Target: FAD assembly factor SdhE

Target sequence: MTEPAETRLKRLRMRSMRRGIKEMDILLMRFSEARLATLTPAELDLYEVLLEENDQDLYQWVTGQTDPPEHLAPLIAQVRAVSTG

Starting nanobody (numbered sequentially along the chain): QVQLVESGGGLVQPGGSLRLSCAASGSISSINNRGWYRQAPGKQRELVAHIIFLVPLDYADSVKGRFTISRDNAKNTVYLQMNSLKPEDTAVYYCNERSLQPARDDPDEYEFYDSWGQGTQVTVSS

In silico complex, binder last:
């Protein structure tokens, strides 16, 4: 049985703002506020994969210091786009 | 170690504008928090604003709506646009770079450090 969409979004918002470093709290909170409710189910699946990554790696990918894994690159680009406006 | 150099200070009349720049060089890292602080004579240094990546935050109440912090990653430079300047904005303005911070206290906390520029004087007087 699939999790109700509203419950899934609430859970993902909570995970987005409970990171290991304050910088990722801020970046993922902004992304979740702006985009989470409009992501497709496939994008939400990928977002859950992204949320399992190390926060220092995520920060380096979002800020462009290092390249993300290819499968995460489109979603990382969306996170970056929200931070740049 | 990063080296920070502020510029753009000076003497300006009330109501005027200035743009401060903080250029970073050396062991540059875009993963660190950048910020502007100021210190008026006889007062403690106070936070003016922070910027994390390109996200401005933590503006002091006294500068909200008048000052804007921004960042150009390609130039490793952080700016402070100061509009509608008042005599109480008179201070030495310092830019700062700070290491990434843990979201909570943890015995395995990341190493913390601060780097500071030498400061640039802003004087607002009639």
């Amino acid at each position: 049985m699939t999790e109700p969409a509203e419950t899934r979004l609430k859970r993902l918002r909570m995970r987005s703002m409970r990171r290991g470093i304050k910088e990722m709290d801020i970046l993922l909170m902004r992304f979740s506020e702006a985009r989470l409710a409009t992501l497709t189910p496939a994008e939400l699946d990928l977002y859950e994969v992204l949320l399992e990554e190390n926060d220092q790696d995520l920060y380096q990918w979002v800020t462009g210091q290092t390249d993300p894994p290819e499968h995460l690159a489109p979603l990382i680009a969306q996170v970056r786009a929200v931070s740049t406006g | 170690q990063v080296q920070l150099v502020e510029s753009g200070g000076g003497l300006v009349q009330p109501g005027g504008s200035l743009r401060l720049s903080c250029a970073a060089s050396g062991s540059i890292s875009s993963i660190n928090n950048r910020g502007w602080y100021r210190q008026a004579p006889g007062k403690q240094r106070e936070l003016v604003a922070h910027i994390i990546f390109l996200v401005p935050l933590d503006y002091a109440d006294s500068v909200k709506g008048r000052f804007t912090i921004s960042r150009d990653n390609a130039k490793n430079t952080v700016y402070l646009q100061m509009n509608s300047l008042k005599p109480e904005d008179t201070a030495v303005y310092y830019c700062n770079e700070r290491s990434l911070q843990p979201a909570r206290d943890d015995p395995d906390e990341y190493e913390f450090y601060d780097s500071w520029g030498q400061g640039t004087q802003v004087t607002v007087s009639s």

All structures and binding outcomes here were computed, not measured.

## Candidate 1: S30N, Y110W

S30N in CDR1 with Y110W in CDR3 was predicted to be neutral. Asn30 lost the hydrogen bond from Ser30 to target loop residue Gln65, while Trp110 reached target Ile21 from a position that had made no stable contact. These effects may have cancelled. The starting design remained the current lead.

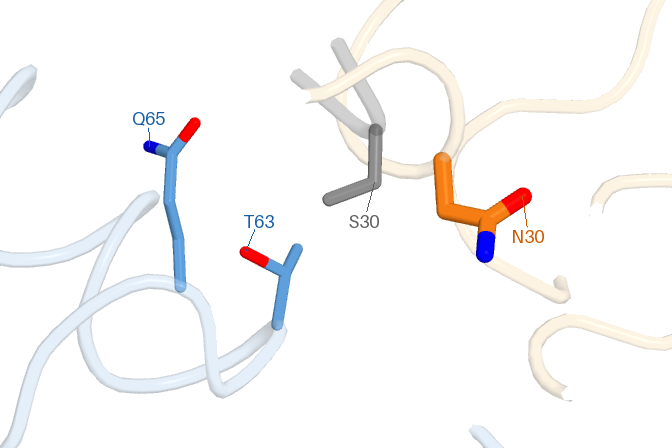
S30N near target Thr63 and Gln65, with the old side chain gray, the new one orange and target residues blue. These views use one predicted model apiece and draw its polar contacts as dashes; the text follows the consensus of the predictions, so the two can differ.

## Candidate 2: V55G, A103P

V55G in CDR2 and A103P in CDR3 underperformed in silico and were dropped. No reliable pose emerged. Val55 had rested against target Arg30 and Ser83, packing that glycine cannot supply. Ala103 had shared a backbone hydrogen bond with target Gly20, which proline, lacking an amide hydrogen, might disrupt.

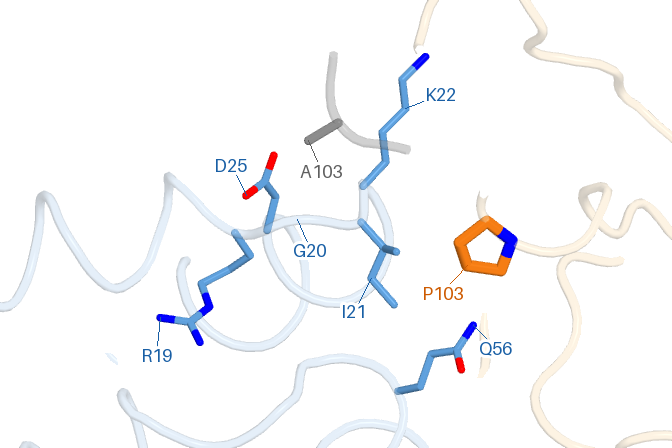
A103P overlaid on the earlier pose, beside target Arg19 to Lys22.

## Candidate 3: I52W, A103W

Combining I52W in CDR2 with A103W was predicted to be deleterious. Ile52 had touched target Glu23, and Ala103 had lain against target Ile21 and Lys22. Either indole may have been too bulky, though the placement was too uncertain to tell. Neither was kept.

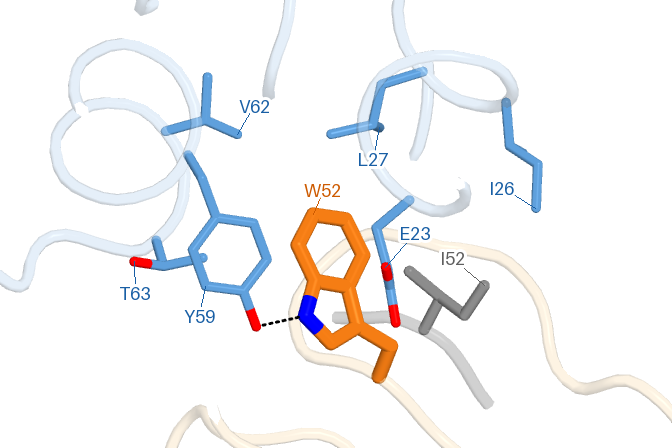
I52W near target Glu23, Ile26, Leu27 and Tyr59.

## Candidate 4: I52T, V55I, R104Q

I52T, V55I and the CDR3 mutation R104Q were together predicted to be damaging and were discarded. They made position 52 more polar, enlarged the side chain facing target Arg30 and Ser83, and removed a charge that had only grazed target Arg18. Without a dependable pose, the cause stayed unclear.

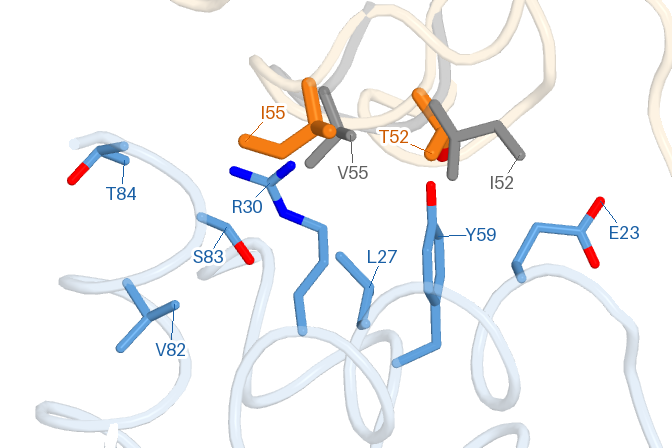
V55I and I52T overlaid on the earlier pose, near target Glu23, Leu27, Arg30 and Ser83.

## Candidate 5: F53W

In CDR2, F53W was predicted to be tolerated, leaving the current lead unchanged. Like Phe53, Trp53 sat against target helix residues Thr63, Arg80, Ser83 and Thr84. It also reached target Val62, but binder Leu54 lost contact with target Thr84, perhaps offsetting the gain.

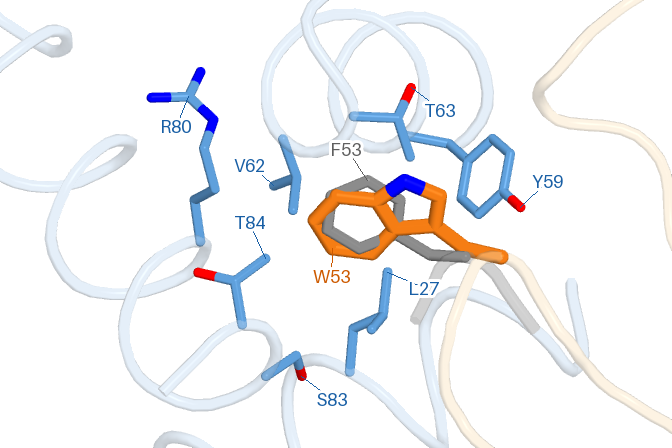
F53W among target Val62, Thr63, Arg80, Ser83 and Thr84.

## Candidate 6: F53L

F53L outperformed the starting design in silico and became the current lead. Leu53 kept target Arg80, Ser83 and Thr84 but released Thr63, and the pose shifted. Binder Ile52 gained target Leu27 and Tyr59, and binder Leu54 formed a backbone hydrogen bond with target Ser83. In CDR3, Leu100 left target Glu23 and Gln101 left target Lys22. Replacing the rigid ring with leucine probably let CDR2 settle closer to the helices.

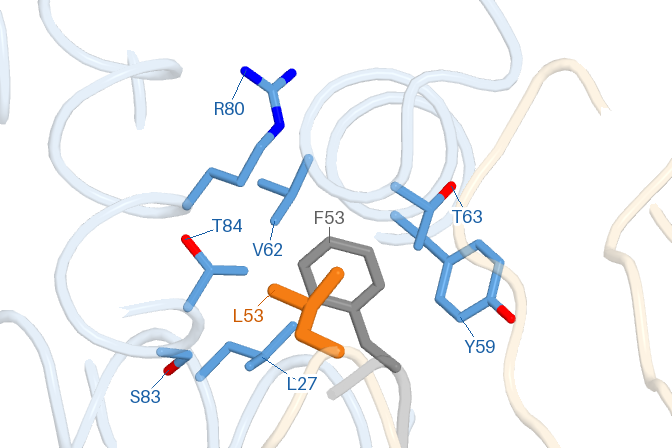
F53L near target Thr63, Arg80, Ser83 and Thr84.

## Candidate 7: N32F, L57Y, F112D

N32F in CDR1, L57Y in CDR2 and F112D in CDR3 were jointly predicted to be beneficial, and all entered the current lead. Phe32 leaned on target Gln65, which Asn32 had only brushed. Tyr57 kept Leu57's contact with target Ile26 and traded Glu23 for Lys22, while Asp112 gave up Phe112's contact with target Tyr59.

Binder Ile52 and Val55 also reached target Ile26, although Leu53 lost target Arg80 and Leu100 lost a backbone hydrogen bond to target Gln65. Better coverage of the hydrophobic Ile26 may have helped, but no single mutation could be credited.

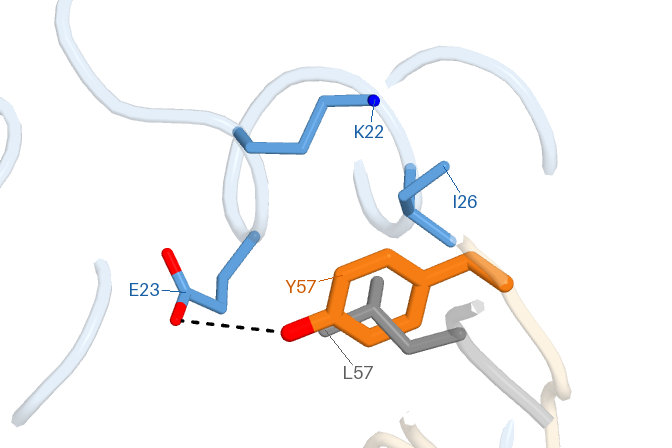
L57Y beside target Lys22, Glu23 and Ile26.

## Candidate 8: Y57N, Y110N

A large predicted loss followed Y57N and Y110N, which gave no trustworthy pose and were rejected. Tyr57 had covered target Lys22 and Ile26, and Tyr110 had by then settled against target Gln56 and Gln60. Small, polar asparagine probably could not replace that aromatic surface at one or both sites.

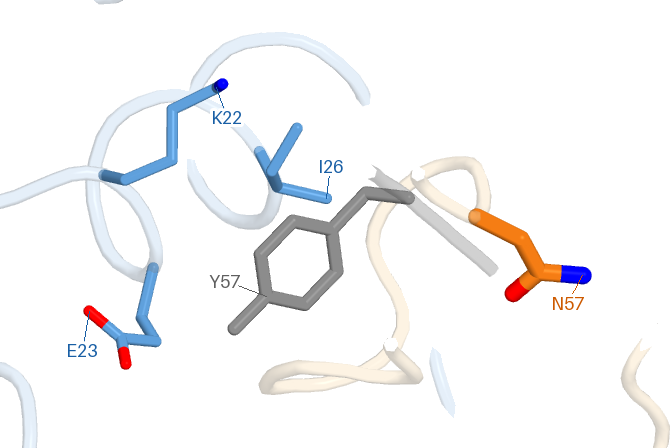
Y57N overlaid on the earlier pose, by target Lys22, Glu23 and Ile26.

## Candidate 9: L53V, R98K

L53V with the CDR3 mutation R98K underperformed badly in silico, so the current lead stood. Leu53 had nestled against target Leu27, Ser83 and Thr84, and Arg98 had formed a salt bridge with target Glu23. Valine may have been too short, or lysine a poor substitute for arginine's broad charged group. No convincing pose was found to clarify this.

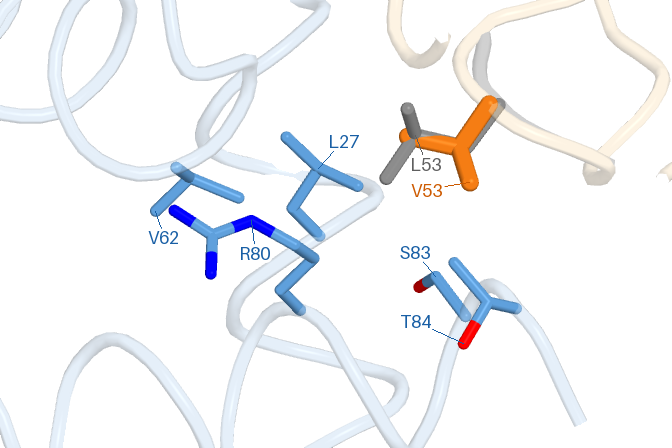
L53V near target Leu27, Ser83 and Thr84.

## Candidate 10: S29V, F32N

The CDR1 pair S29V and F32N was predicted to be advantageous and was carried forward. Ser29 had made no stable contact, and Val29 only skimmed target Gln65. The restored Asn32 replaced Phe32's packing on Gln65 with contact to target Thr63, including a hydrogen bond to its backbone.

Binder Asn33 gained a hydrogen bond to target Tyr59 and Leu53 regained target Arg80, while Ile31 lost target Thr63 and Ile52 lost target Ile26 and Tyr59. The new polar contacts may have outweighed the lost packing, and the reversal suggested that Phe32 had not been essential to the earlier gain.

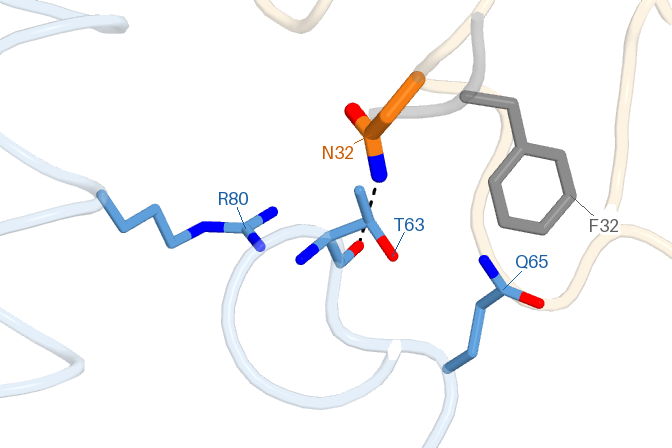
F32N near target Thr63, Gln65 and Arg80.

## Candidate 11: V55E

V55E alone was predicted to be strongly deleterious and was not kept. Glu55 formed a salt bridge with target Arg30 and still touched Ser83, but lost Val55's contact with Ile26. The pose shifted, breaking hydrogen bonds from binder Asn32, Asn33 and Tyr57 to target Thr63, Tyr59 and Glu23, respectively. The charge pair apparently could not repay the lost hydrophobic fit and the displacement.

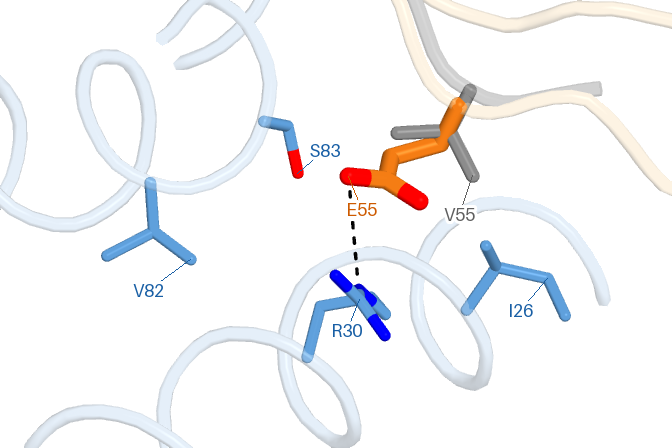
V55E beside target Ile26, Arg30 and Ser83.

## Candidate 12: N33D, I52L, Y57L

N33D in CDR1, with I52L and Y57L, fell far below the current lead in silico and was set aside. It had no reliable pose. Asn33 had hydrogen-bonded to target Glu23 and Tyr59, and aspartate would probably repel Glu23. Leu52 changed the branching against target Leu27, and Leu57 could not make Tyr57's hydrogen bond to Glu23. Their separate effects were unresolved.

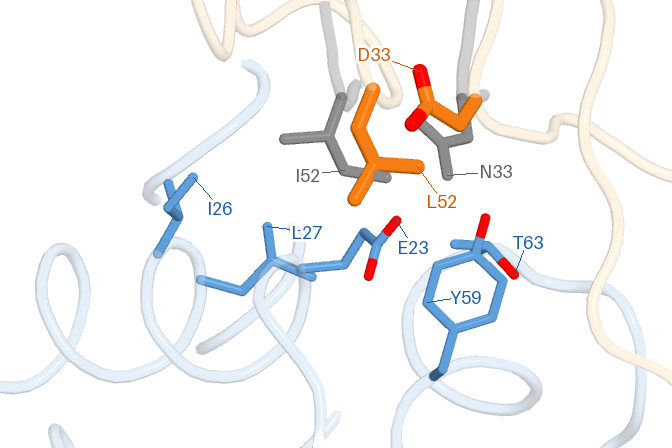
I52L and N33D near target Glu23, Leu27 and Tyr59.

## Candidate 13: N32Q, Y110H

N32Q plus Y110H was predicted to be neutral and was not adopted. Gln32 still touched target Thr63 but lacked Asn32's hydrogen bond to its backbone. His110 retained target Gln56 but lost Tyr110's contact with Gln60. Neither lost contact appeared critical.

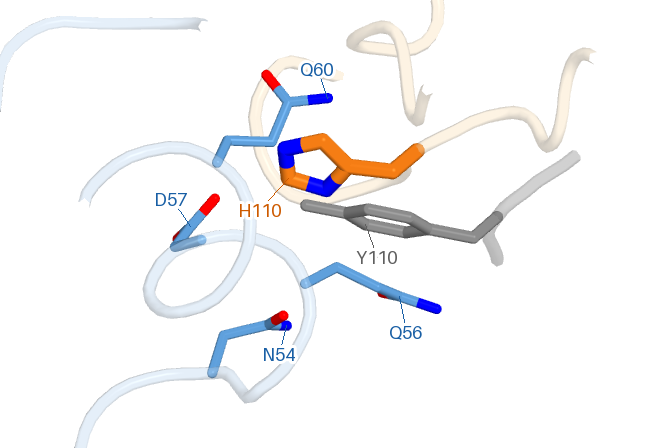
Y110H near target Gln56 and Gln60.

## Candidate 14: L100W, Q101G

The CDR3 mutations L100W and Q101G outperformed the current lead by a wide margin in silico, and both were kept. Leu100 had touched target Tyr59 and made a backbone hydrogen bond to Gln60, whereas Trp100 lay against target Gln56. Gln101 had scarcely reached Gln60, but the Gly101 backbone hydrogen-bonded to Gln56. Glycine's flexibility may have helped seat the indole, though neither mutation was tried alone.

Binder Ile31 gained a backbone hydrogen bond with target Thr63 and contact with Arg80, and Asn33 now bonded to target Tyr59 through its backbone. Asn32 lost its hydrogen bond to Thr63, and Tyr110 left Gln56.

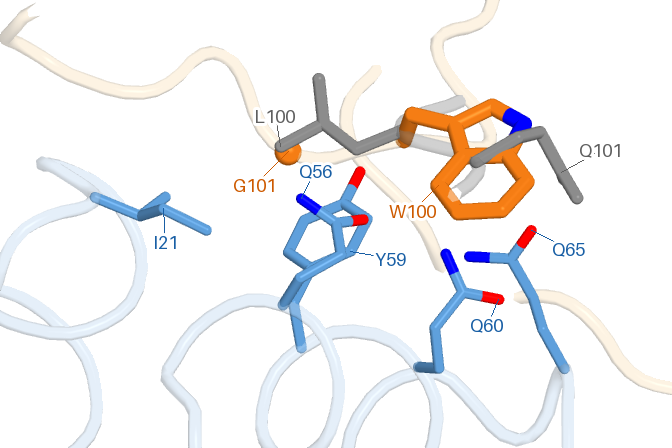
L100W and Q101G near target Gln56, Tyr59 and Gln60.

## Candidate 15: L54F, Y57E

In CDR2, L54F and Y57E were predicted to be severely damaging, and both were dropped. Leu54 had touched target Thr84 and shared a backbone hydrogen bond with Ser83, an arrangement that a ring might crowd. Glu57 would bring negative charge toward target Glu23, Tyr57's hydrogen-bond partner, and cover Ile26 poorly. The pose was too uncertain to confirm either explanation.

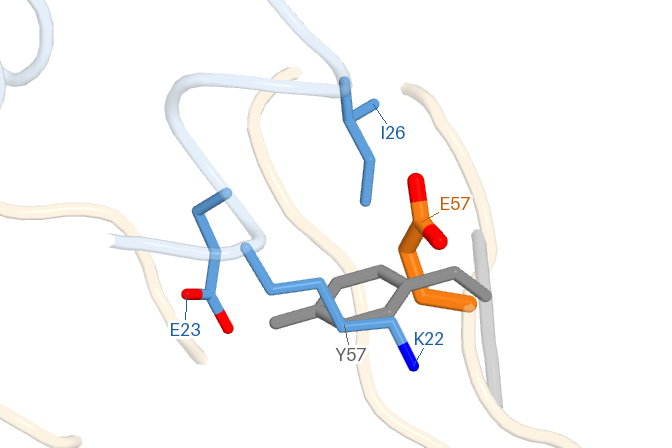
Y57E overlaid on the earlier pose, by target Lys22, Glu23 and Ile26.

## Candidate 16: I52T, G101N

I52T with G101N heavily underperformed in silico, lacked a credible pose and was rejected. Threonine offered less hydrophobic surface than Ile52 had presented to target Glu23 and Leu27. Asparagine may have restricted the backbone shape that let Gly101 bond to target Gln56.

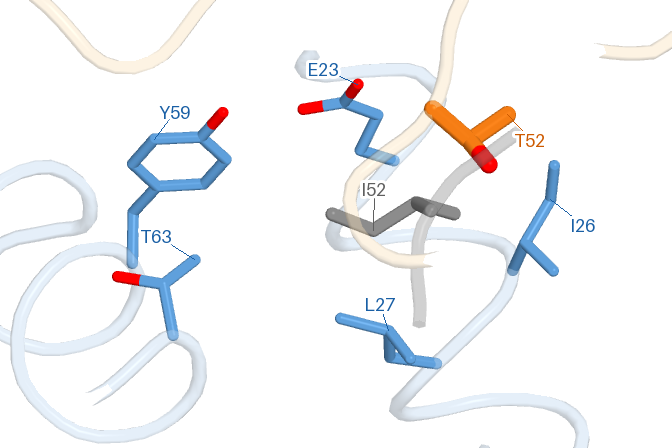
I52T near target Glu23, Ile26 and Leu27.

## Final design

Candidate 14 was the best overall, with a confidently modelled interface and a large predicted improvement over the start. It carried S29V, F53L, L57Y, L100W, Q101G and F112D.

Final sequence: QVQLVESGGGLVQPGGSLRLSCAASGSIVSINNRGWYRQAPGKQRELVAHIILLVPYDYADSVKGRFTISRDNAKNTVYLQMNSLKPEDTAVYYCNERSWGPARDDPDEYEDYDSWGQGTQVTVSS

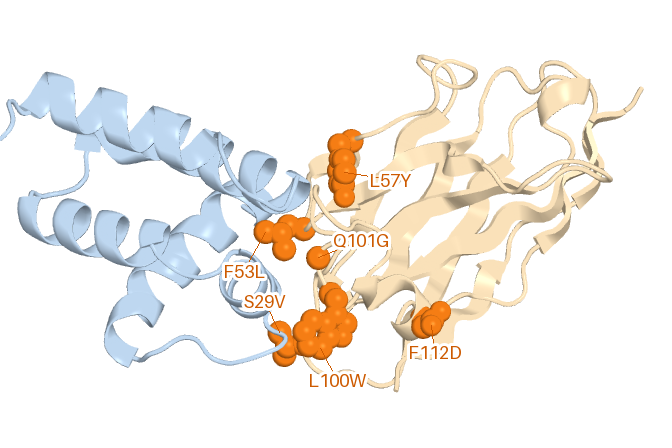
The final complex, with the target pale blue, the binder pale orange and side chains that differ from the start as orange spheres.

## What the predictions favored

The predictions favored an aliphatic CDR2 surface: Ile52 against target Leu27, Leu53 among target Leu27, Thr63, Arg80, Ser83 and Thr84, Leu54 at Ser83 and Thr84, and compact Val55 against Ile26 and Arg30. Leu53 was the only gain traced to a single mutation.

Around target Glu23, they favored uncharged hydrogen-bond partners, Asn33 and Tyr57, with the tyrosine ring also covering Ile26. In CDR3, they favored bulky Trp100 beside flexible Gly101 at target Gln56. Backbone hydrogen bonds from binder residues 31, 33, 98 and 99 held the target stretch from Tyr59 to Gln65, while binder Asp58 and Arg104 formed salt bridges with target Lys22 and Asp25, respectively. Positions 30, 32 and 110 accepted some variation.

The clearest thing to avoid was glutamate at 55, despite its salt bridge. The predictions also disfavored acidic residues at 33 or 57 and every tested replacement of Ile52 or Val55, although apart from V55E these were only tried alongside other mutations.